The starting design is a helical minibinder of 76 residues that lies against the transcriptional repressor NrdR with its first and third helices. The structures and effects described here come from computer modelling and, though plausible, have not been checked by experiment.

Target sequence: MECPNCHQNASRVIDSRPSDENRAIRRRRECENCGFRFTTFERIETAPLLVVKNDGTREPFSRKKILHGVMAAGQKRPISSEQFEHLVDQVENKVRKQGVSEISSKKIGQYVMDDLADLDDVAYIRFASIYREFKDMSSFMKTMEDMMAKKEKGN

Starting binder: NYTLSERRRIRRLVKEFVKQMMKFLDDEEDKRELRERLKELEEVVEDPDVTDDEFMNLIKSIMAELQEKLDAAAAQ

The predicted pose of the binder on its target:
Amino acid sequence: MECPNCHQNASRVIDSRPSDENRAIRRRRECENCGFRFTTFERIETAPLLVVKNDGTREPFSRKKILHGVMAAGQKRPISSEQFEHLVDQVENKVRKQGVSEISSKKIGQYVMDDLADLDDVAYIRFASIYREFKDMSSFMKTMEDMMAKKEKGN
Amino acid sequence: NYTLSERRRIRRLVKEFVKQMMKFLDDEEDKRELRERLKELEEVVEDPDVTDDEFMNLIKSIMAELQEKLDAAAAQ
């Protein structure tokens, strides 16, 4: 690692400790050429995640925006704040597991709908209708029939 | 063969879907007609003389009417 004082690549680690709730390693380093001491932090690199909207514009991924959307769809439904938070955690995990730098808002919406269907079927229909996922009435009818075929055993 | 509980669930889902789609309609006569159809659906849910086929055919007719009204609204 290049020394910030003399610019030689000749440093050694003299101390290492967990930092930031084990999300980083704080290292104390000393330059072997000039003796200058400095601190580095080592973190797992996470790629920036952008959402590509329907009009082609891009915005940063926002957990809060997803949370507000599902809460609106679940208005007046017996869904707790903890259940909404858990759903959004699962959606974020699915998105980040794709390992991509960009993801469509439509794909995020599909992940939300998949999880809402297991949580509350009225909220699912409301969310899908608001985001216009039903292209025609037959797609709604098929969705409803599929939900009815998934009997009371949806643990 | 739908149980009464299943018919009630189907009615609830259809009602919510139609209500959300009605937001894309401007014509108040169209909205009134759809509300009357949803009221008809509510009346047949509990009726043991209505077969499952008749129940589903009513729903399909409501969906066809909704689609026709949405298509007309999109053309304007």

Binder helix 1 runs from target Met148, past Met144 and Phe140, to Arg132, with charged side chains meeting target Asp121 and Arg126 along the way. Helix 3 rests on target Met137, Phe140 and Met141. Every swap is made in the binder, and each variant is built on the running best and compared with it.

## Variant 1

Q: Ile10, in helix 1, rests against target Met144 and Met148. What does swapping Ile10 to Met do?

A: Predicted affinity is higher, and this becomes the running best. Met10 touches the same methionines, so no new partner explains the gain. Its longer, flexible chain may settle between them more comfortably.

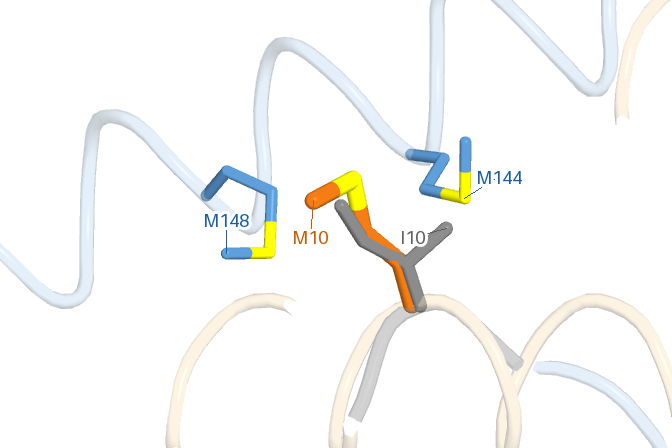
Ile10 to Met, with the old side chain in gray, the new one in orange, and target Met144 and Met148 in blue. In every panel, a dashed line is a polar contact in that particular model; only those that persist from model to model count as bonds in the text.

## Variant 2

Q: Arg9, in helix 1, forms a salt bridge with target Asp121, hydrogen bonds to the backbone of Met147 and lies against Met147 and Met148. How does Arg9 to Gln fare?

A: It is predicted to weaken binding, so Arg9 stays. Gln9 keeps only the contact with target Met148, probably because it lacks arginine's charge and reach.

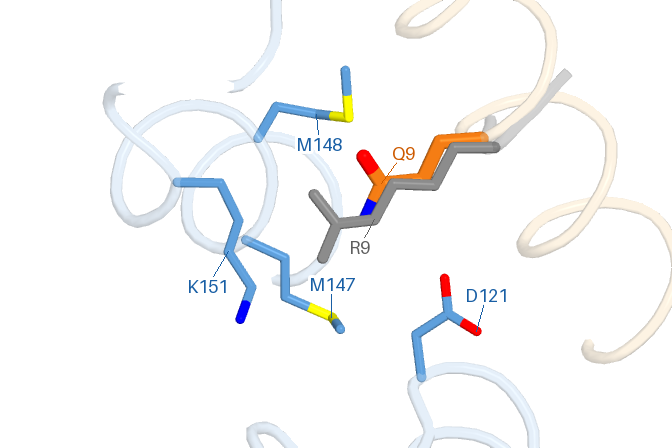
Arg9 to Gln, with target Asp121, Met147, Met148 and Lys151.

## Variant 3

Q: Ser5, early in helix 1, has no lasting contact with the target. What follows from Ser5 to Ala?

A: Predicted affinity is about the same, and the swap is not kept. Ala5 also finds no partner, which probably explains the indifference. Binder Met21 loses its contact with target Ser129 at no evident cost.

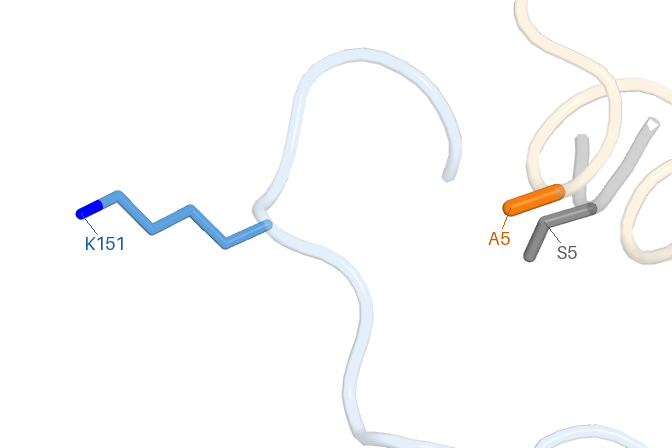
Ser5 to Ala, with target Lys151.

## Variant 4

Q: In helix 1, Ser5 has no partner, Arg9 pairs with target Asp121, and Leu13 touches target Asp121, Met144 and Met147. What happens with Ser5 to Met, Arg9 to Ser and Leu13 to Pro together?

A: Predicted affinity is far lower, and all are discarded. The binder cannot be placed reliably on the target. Proline may distort the helix, and serine cannot keep the salt bridge, but their shares of the loss are unknown.

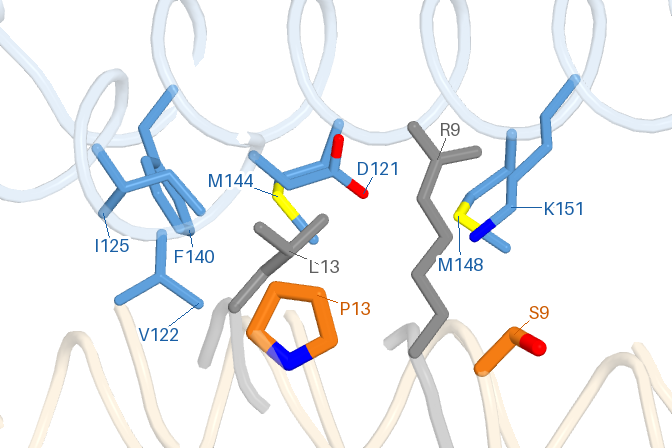
Leu13 to Pro and Arg9 to Ser, with target residues including Asp121, Met144 and Met148.

## Variant 5

Q: Phe17, in helix 1, nestles among target Phe134, Met137 and Phe140. What is the effect of Phe17 to Asn?

A: The swap is predicted to impair binding and is dropped. Asn17 hydrogen bonds to target Ser129 and still meets Phe140, but leaves Phe134 and Met137. Helix 3 also loses packing against target Met137 and Met141. A hydrogen bond seems poor compensation for a ring that fills a hydrophobic cluster.

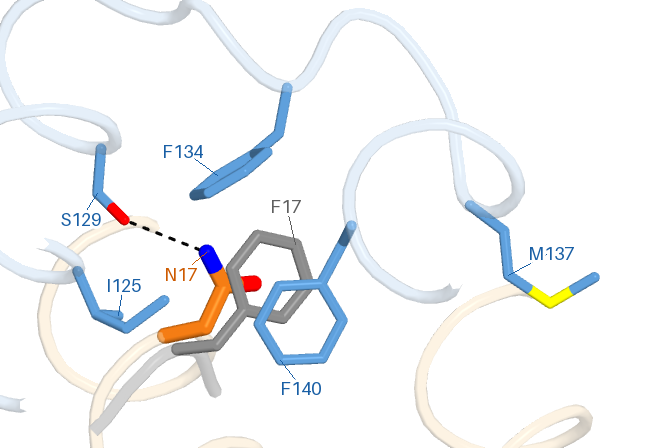
Phe17 to Asn, with target Ser129, Phe134, Met137 and Phe140.

## Variant 6

Q: Ser5 is free of the target, Arg9 bridges to target Asp121, and Leu66 in helix 3 touches target Met137. What comes of Ser5 to Tyr, Arg9 to Tyr and Leu66 to Trp?

A: The combination is predicted to be very harmful and is left behind. No dependable bound arrangement emerges. Losing arginine's charge and adding bulky rings could both contribute.

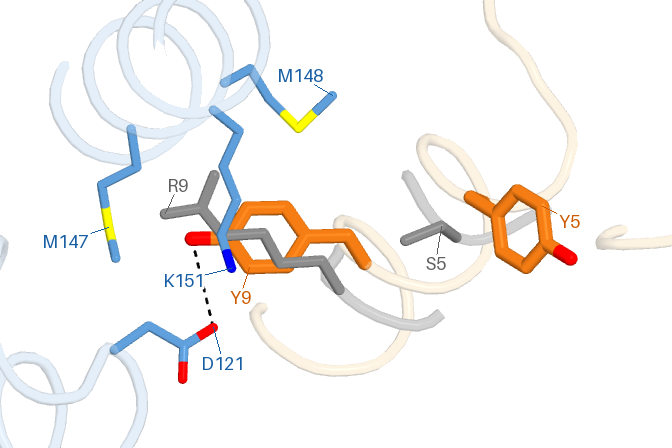
Arg9 to Tyr and Ser5 to Tyr, with target Asp121, Met147, Met148 and Lys151.

## Variant 7

Q: In the running best, Arg12 of helix 1 forms a salt bridge with target Asp121 and touches Val122, while sitting near the like charge of target Arg77. What does Arg12 to Pro do?

A: Predicted affinity is lower, so Arg12 remains. Pro12 only grazes target Val122. Any relief from repulsion is probably outweighed by the lost salt bridge and by proline's inability to donate a helical backbone hydrogen bond.

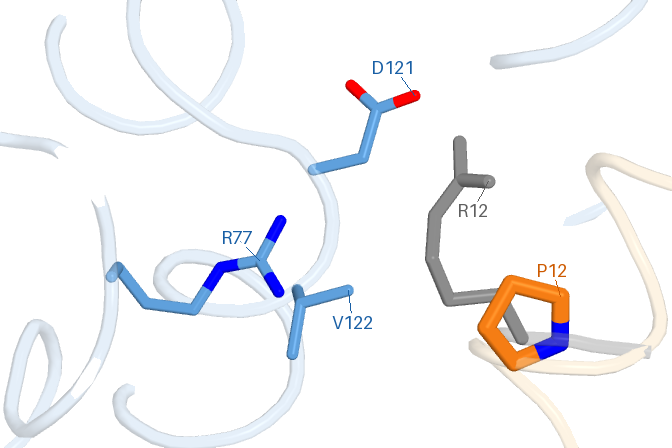
Arg12 to Pro, with target Arg77, Asp121 and Val122.

## Variant 8

Q: Glu68, in helix 3, makes no persistent contact with the target. How does Glu68 to Ala turn out?

A: It is predicted to be harmless but brings no gain, and is not kept. Ala68 also stays clear of the target, so the charge here probably matters little to the interface.

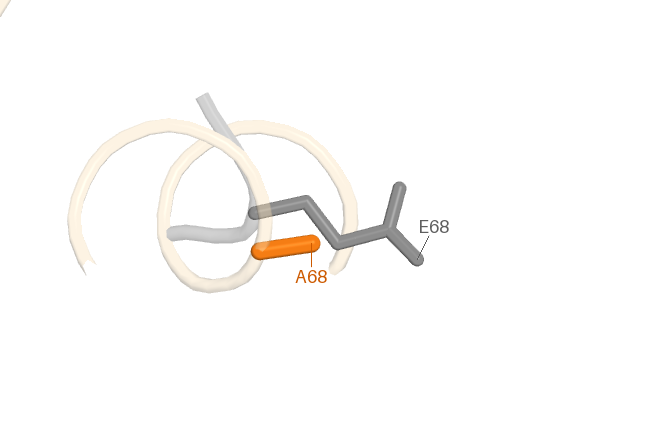
Glu68 to Ala, with no target residue near enough to draw.

## Variant 9

Q: Val14, in helix 1, sits against target Phe140 and Met144. What happens with Val14 to Thr, similar in shape but more polar?

A: Predicted affinity hardly changes, and Val14 stays. Thr14 only brushes the same residues, suggesting that close packing here contributes little.

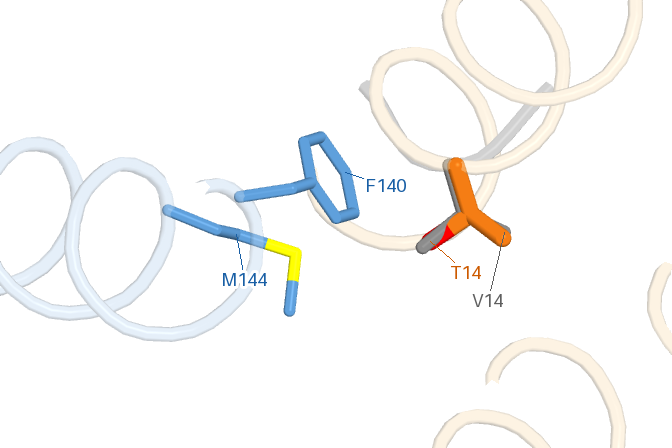
Val14 to Thr, with target Phe140 and Met144.

## Variant 10

Q: Leu13, midway along helix 1, contacts target Asp121, Met144 and Met147. What does Leu13 to Ile, which moves the side chain's branch point, do?

A: It is predicted to strengthen binding and is carried forward. Ile13 keeps those partners and adds target Ile125 and Phe140. Binder Arg9 gains a hydrogen bond to the backbone of target Lys150, and binder Arg12 a salt bridge with target Glu152. The new shape probably fits this hydrophobic patch better and may help seat its neighbors.

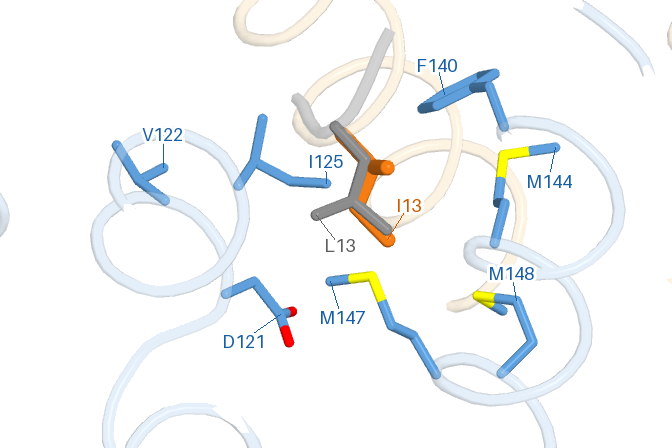
Leu13 to Ile, with target Asp121, Ile125, Phe140, Met144 and Met147.

## Variant 11

Q: Met21 in helix 1 skims target Ser129. In helix 3, Phe55 has no regular target partner, while Met63 lies on target Met137, Phe140 and Met141. How do Met21 to Gln, Phe55 to Leu and Met63 to Leu fare together?

A: They are predicted to improve binding, and all join the running best. Each new residue keeps the contact pattern of the old, while binder Ile59 loses target Met141 and binder Gln67 loses its hydrogen bond to the backbone of target Met137. The contacts do not explain the gain, and no single swap can be credited.

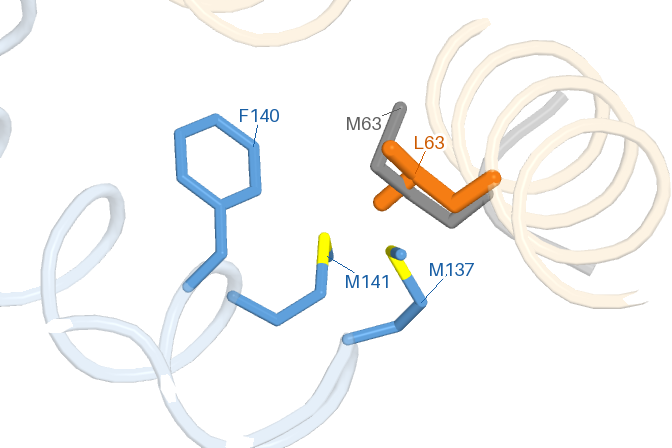
Met63 to Leu, with target Met137, Phe140 and Met141.

## Variant 12

Q: Ile13 now touches target Asp121, Ile125, Phe140, Met144 and Met147. What follows from Ile13 to His?

A: Predicted affinity is much lower, and Ile13 is retained. The binder's position on the target becomes uncertain. A rigid, polar ring probably suits this largely hydrophobic site poorly.

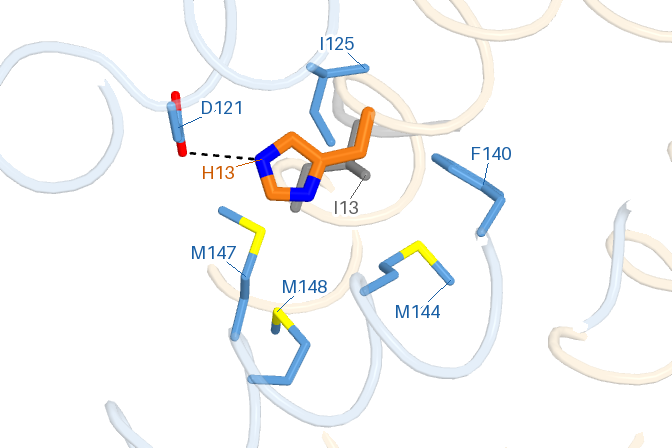
Ile13 to His, with target Asp121, Ile125, Phe140, Met144 and Met147.

## Variant 13

Q: Val14 still rests on target Phe140 and Met144. What does the larger side chain of Val14 to Leu bring?

A: The swap is predicted to be neutral and is not adopted. Leu14 touches target Phe140 but no longer Met144. As with threonine, the position seems to tolerate modest changes in packing.

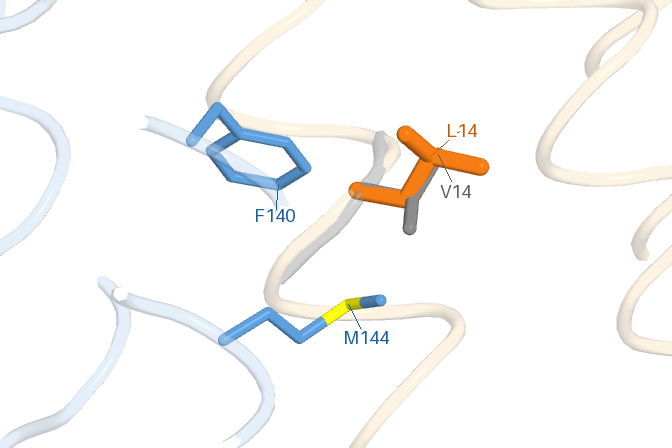
Val14 to Leu, with target Phe140 and Met144.

## Variant 14

Q: Glu16, in helix 1, lies along target Val122, Ile125 and Arg126 and forms a salt bridge with that arginine. What is the effect of Glu16 to Asp?

A: It is predicted to weaken binding greatly, so Glu16 stays. The modelled complex is too uncertain to read contacts from. Aspartate keeps the charge but is one carbon shorter, so reach and packing probably matter as well.

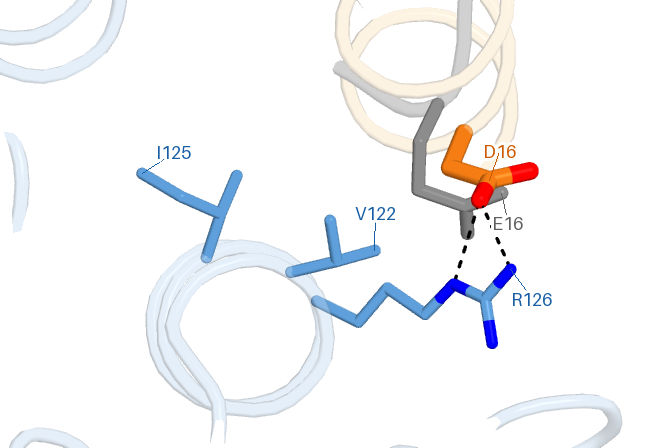
Glu16 to Asp, with target Val122, Ile125 and Arg126.

## Variant 15

Q: Leu66, in helix 3, leans on target Met137. How does Leu66 to Gly fare?

A: Predicted affinity is far lower, and the swap is discarded. Gly66 has no stable contact, and binder Phe17 and Gln67 also come away from target Met137. Leucine likely supports the whole cluster, and flexible glycine may loosen the helix too.

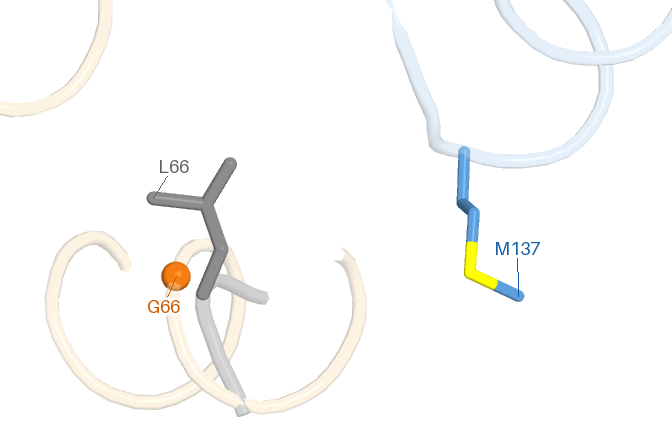
Leu66 to Gly, with target Met137.

## Variant 16

Q: Along helix 1, Glu6 touches target Met148, Ile13 fills the patch around target Ile125 and Phe140, and Phe24 lies against target Arg132. What comes of Glu6 to Leu, Ile13 to Met and Phe24 to Lys?

A: Together they are predicted to impair binding severely, and none is kept. Leu6 shifts to target Met147 and Lys151, Met13 trades target Phe140 for Tyr124, and Lys24 finds no partner, perhaps repelled by target Arg132. Binder Tyr2 and Thr3 now touch target Lys151. Binder Arg9 gains packing against target Met147 but loses Met148 and its hydrogen bonds to the target backbone. The helix may be seated less well, though no one swap can be blamed.

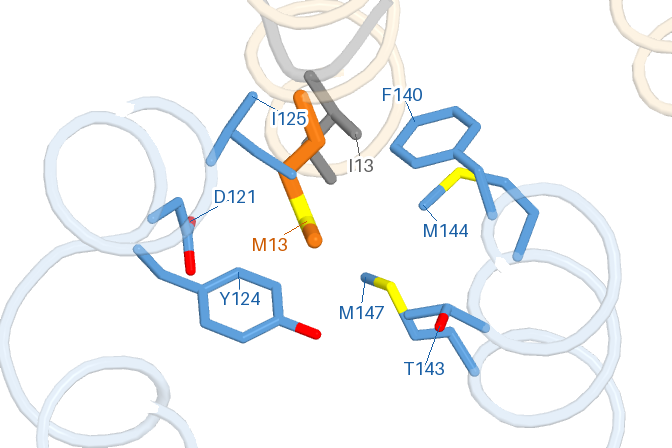
Ile13 to Met, with target residues including Tyr124, Ile125, Phe140 and Met144.

## Variant 17

Q: Gln20, in helix 1, meets target Arg126 and Ser129. What does Gln20 to Glu, placing a negative charge near that arginine, do?

A: It is predicted to be harmful, so Gln20 remains. Glu20 touches the same residues without forming a salt bridge. The contacts leave the loss unexplained, though partly burying an unpaired charge could be costly.

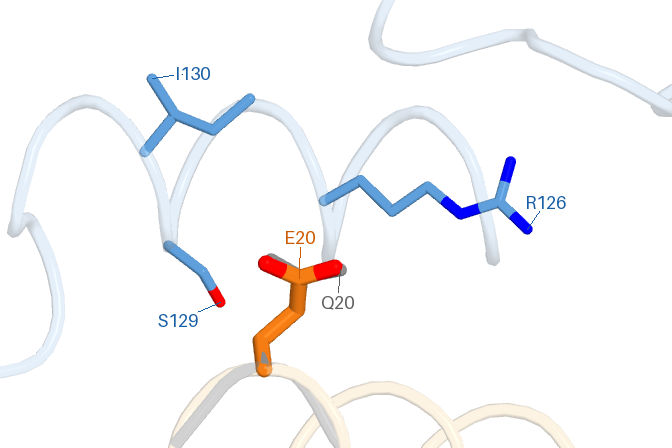
Gln20 to Glu, with target Arg126, Ser129 and Ile130.

## Variant 18

Q: Val14 touches target Phe140 and Met144, Glu16 pairs with target Arg126, and Leu63 covers target Met137, Phe140 and Met141. What happens with Val14 to Phe, Glu16 to His and Leu63 to Trp?

A: Predicted affinity is much lower, and the running best stands. The binder has no trustworthy placement. The large rings may crowd the surface around target Phe140, and histidine gives up the negative charge, but these effects cannot be separated.

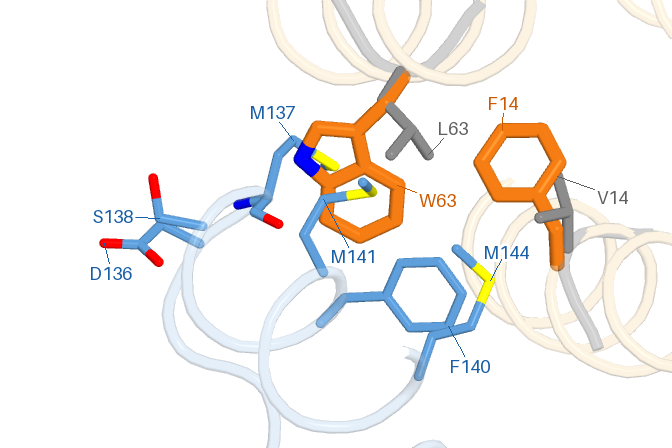
Leu63 to Trp and Val14 to Phe, laid onto the earlier design's pose, with target Met137, Phe140, Met141 and Met144.

## What this target wants

The best design overall is variant 11, carrying Ile10 to Met, Leu13 to Ile, Met21 to Gln, Phe55 to Leu and Met63 to Leu. Its predicted affinity is far higher than that of the start, and its interface is modelled with confidence.

Final binder: NYTLSERRRMRRIVKEFVKQQMKFLDDEEDKRELRERLKELEEVVEDPDVTDDELMNLIKSILAELQEKLDAAAAQ

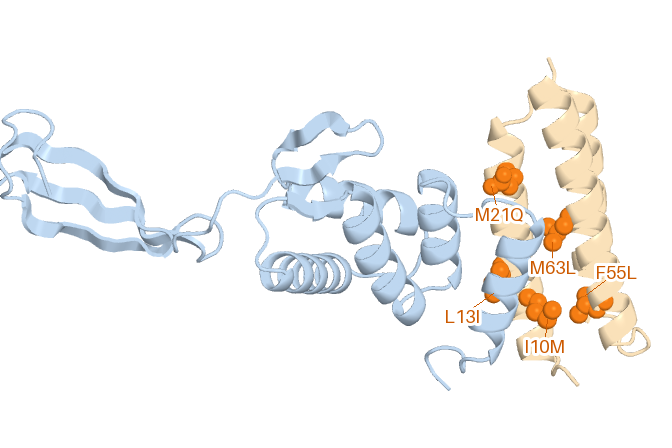
The final complex, with the target in pale blue, the binder in pale orange and side chains that differ from the start as orange spheres.

The predictions favor well-fitted hydrophobic side chains over the target's methionine-rich surface. On binder helix 1, that means Met10 against target Met144 and Met148, Ile13 reaching target Ile125 and Phe140, and an aromatic Phe17 among target Phe134, Met137 and Phe140. On helix 3, Leu63 and Leu66 cover target Met137, although Leu63 is favored only as part of a group with Gln21 and Leu55.

Around this core, the predictions favor long charged side chains, with binder Arg9 meeting target Asp121 and binder Glu16 meeting target Arg126, and a neutral Gln20. Binder Arg12 pairs with target Glu152, but is compared only with proline. Binder positions 5, 14 and 68 tolerate the modest single swaps tried, without gain.

The predictions argue against proline or glycine at contact positions in the helices, polar side chains at binder positions 13 and 17, a shorter acid at 16, a negative charge at 20, and several bulky rings added at once.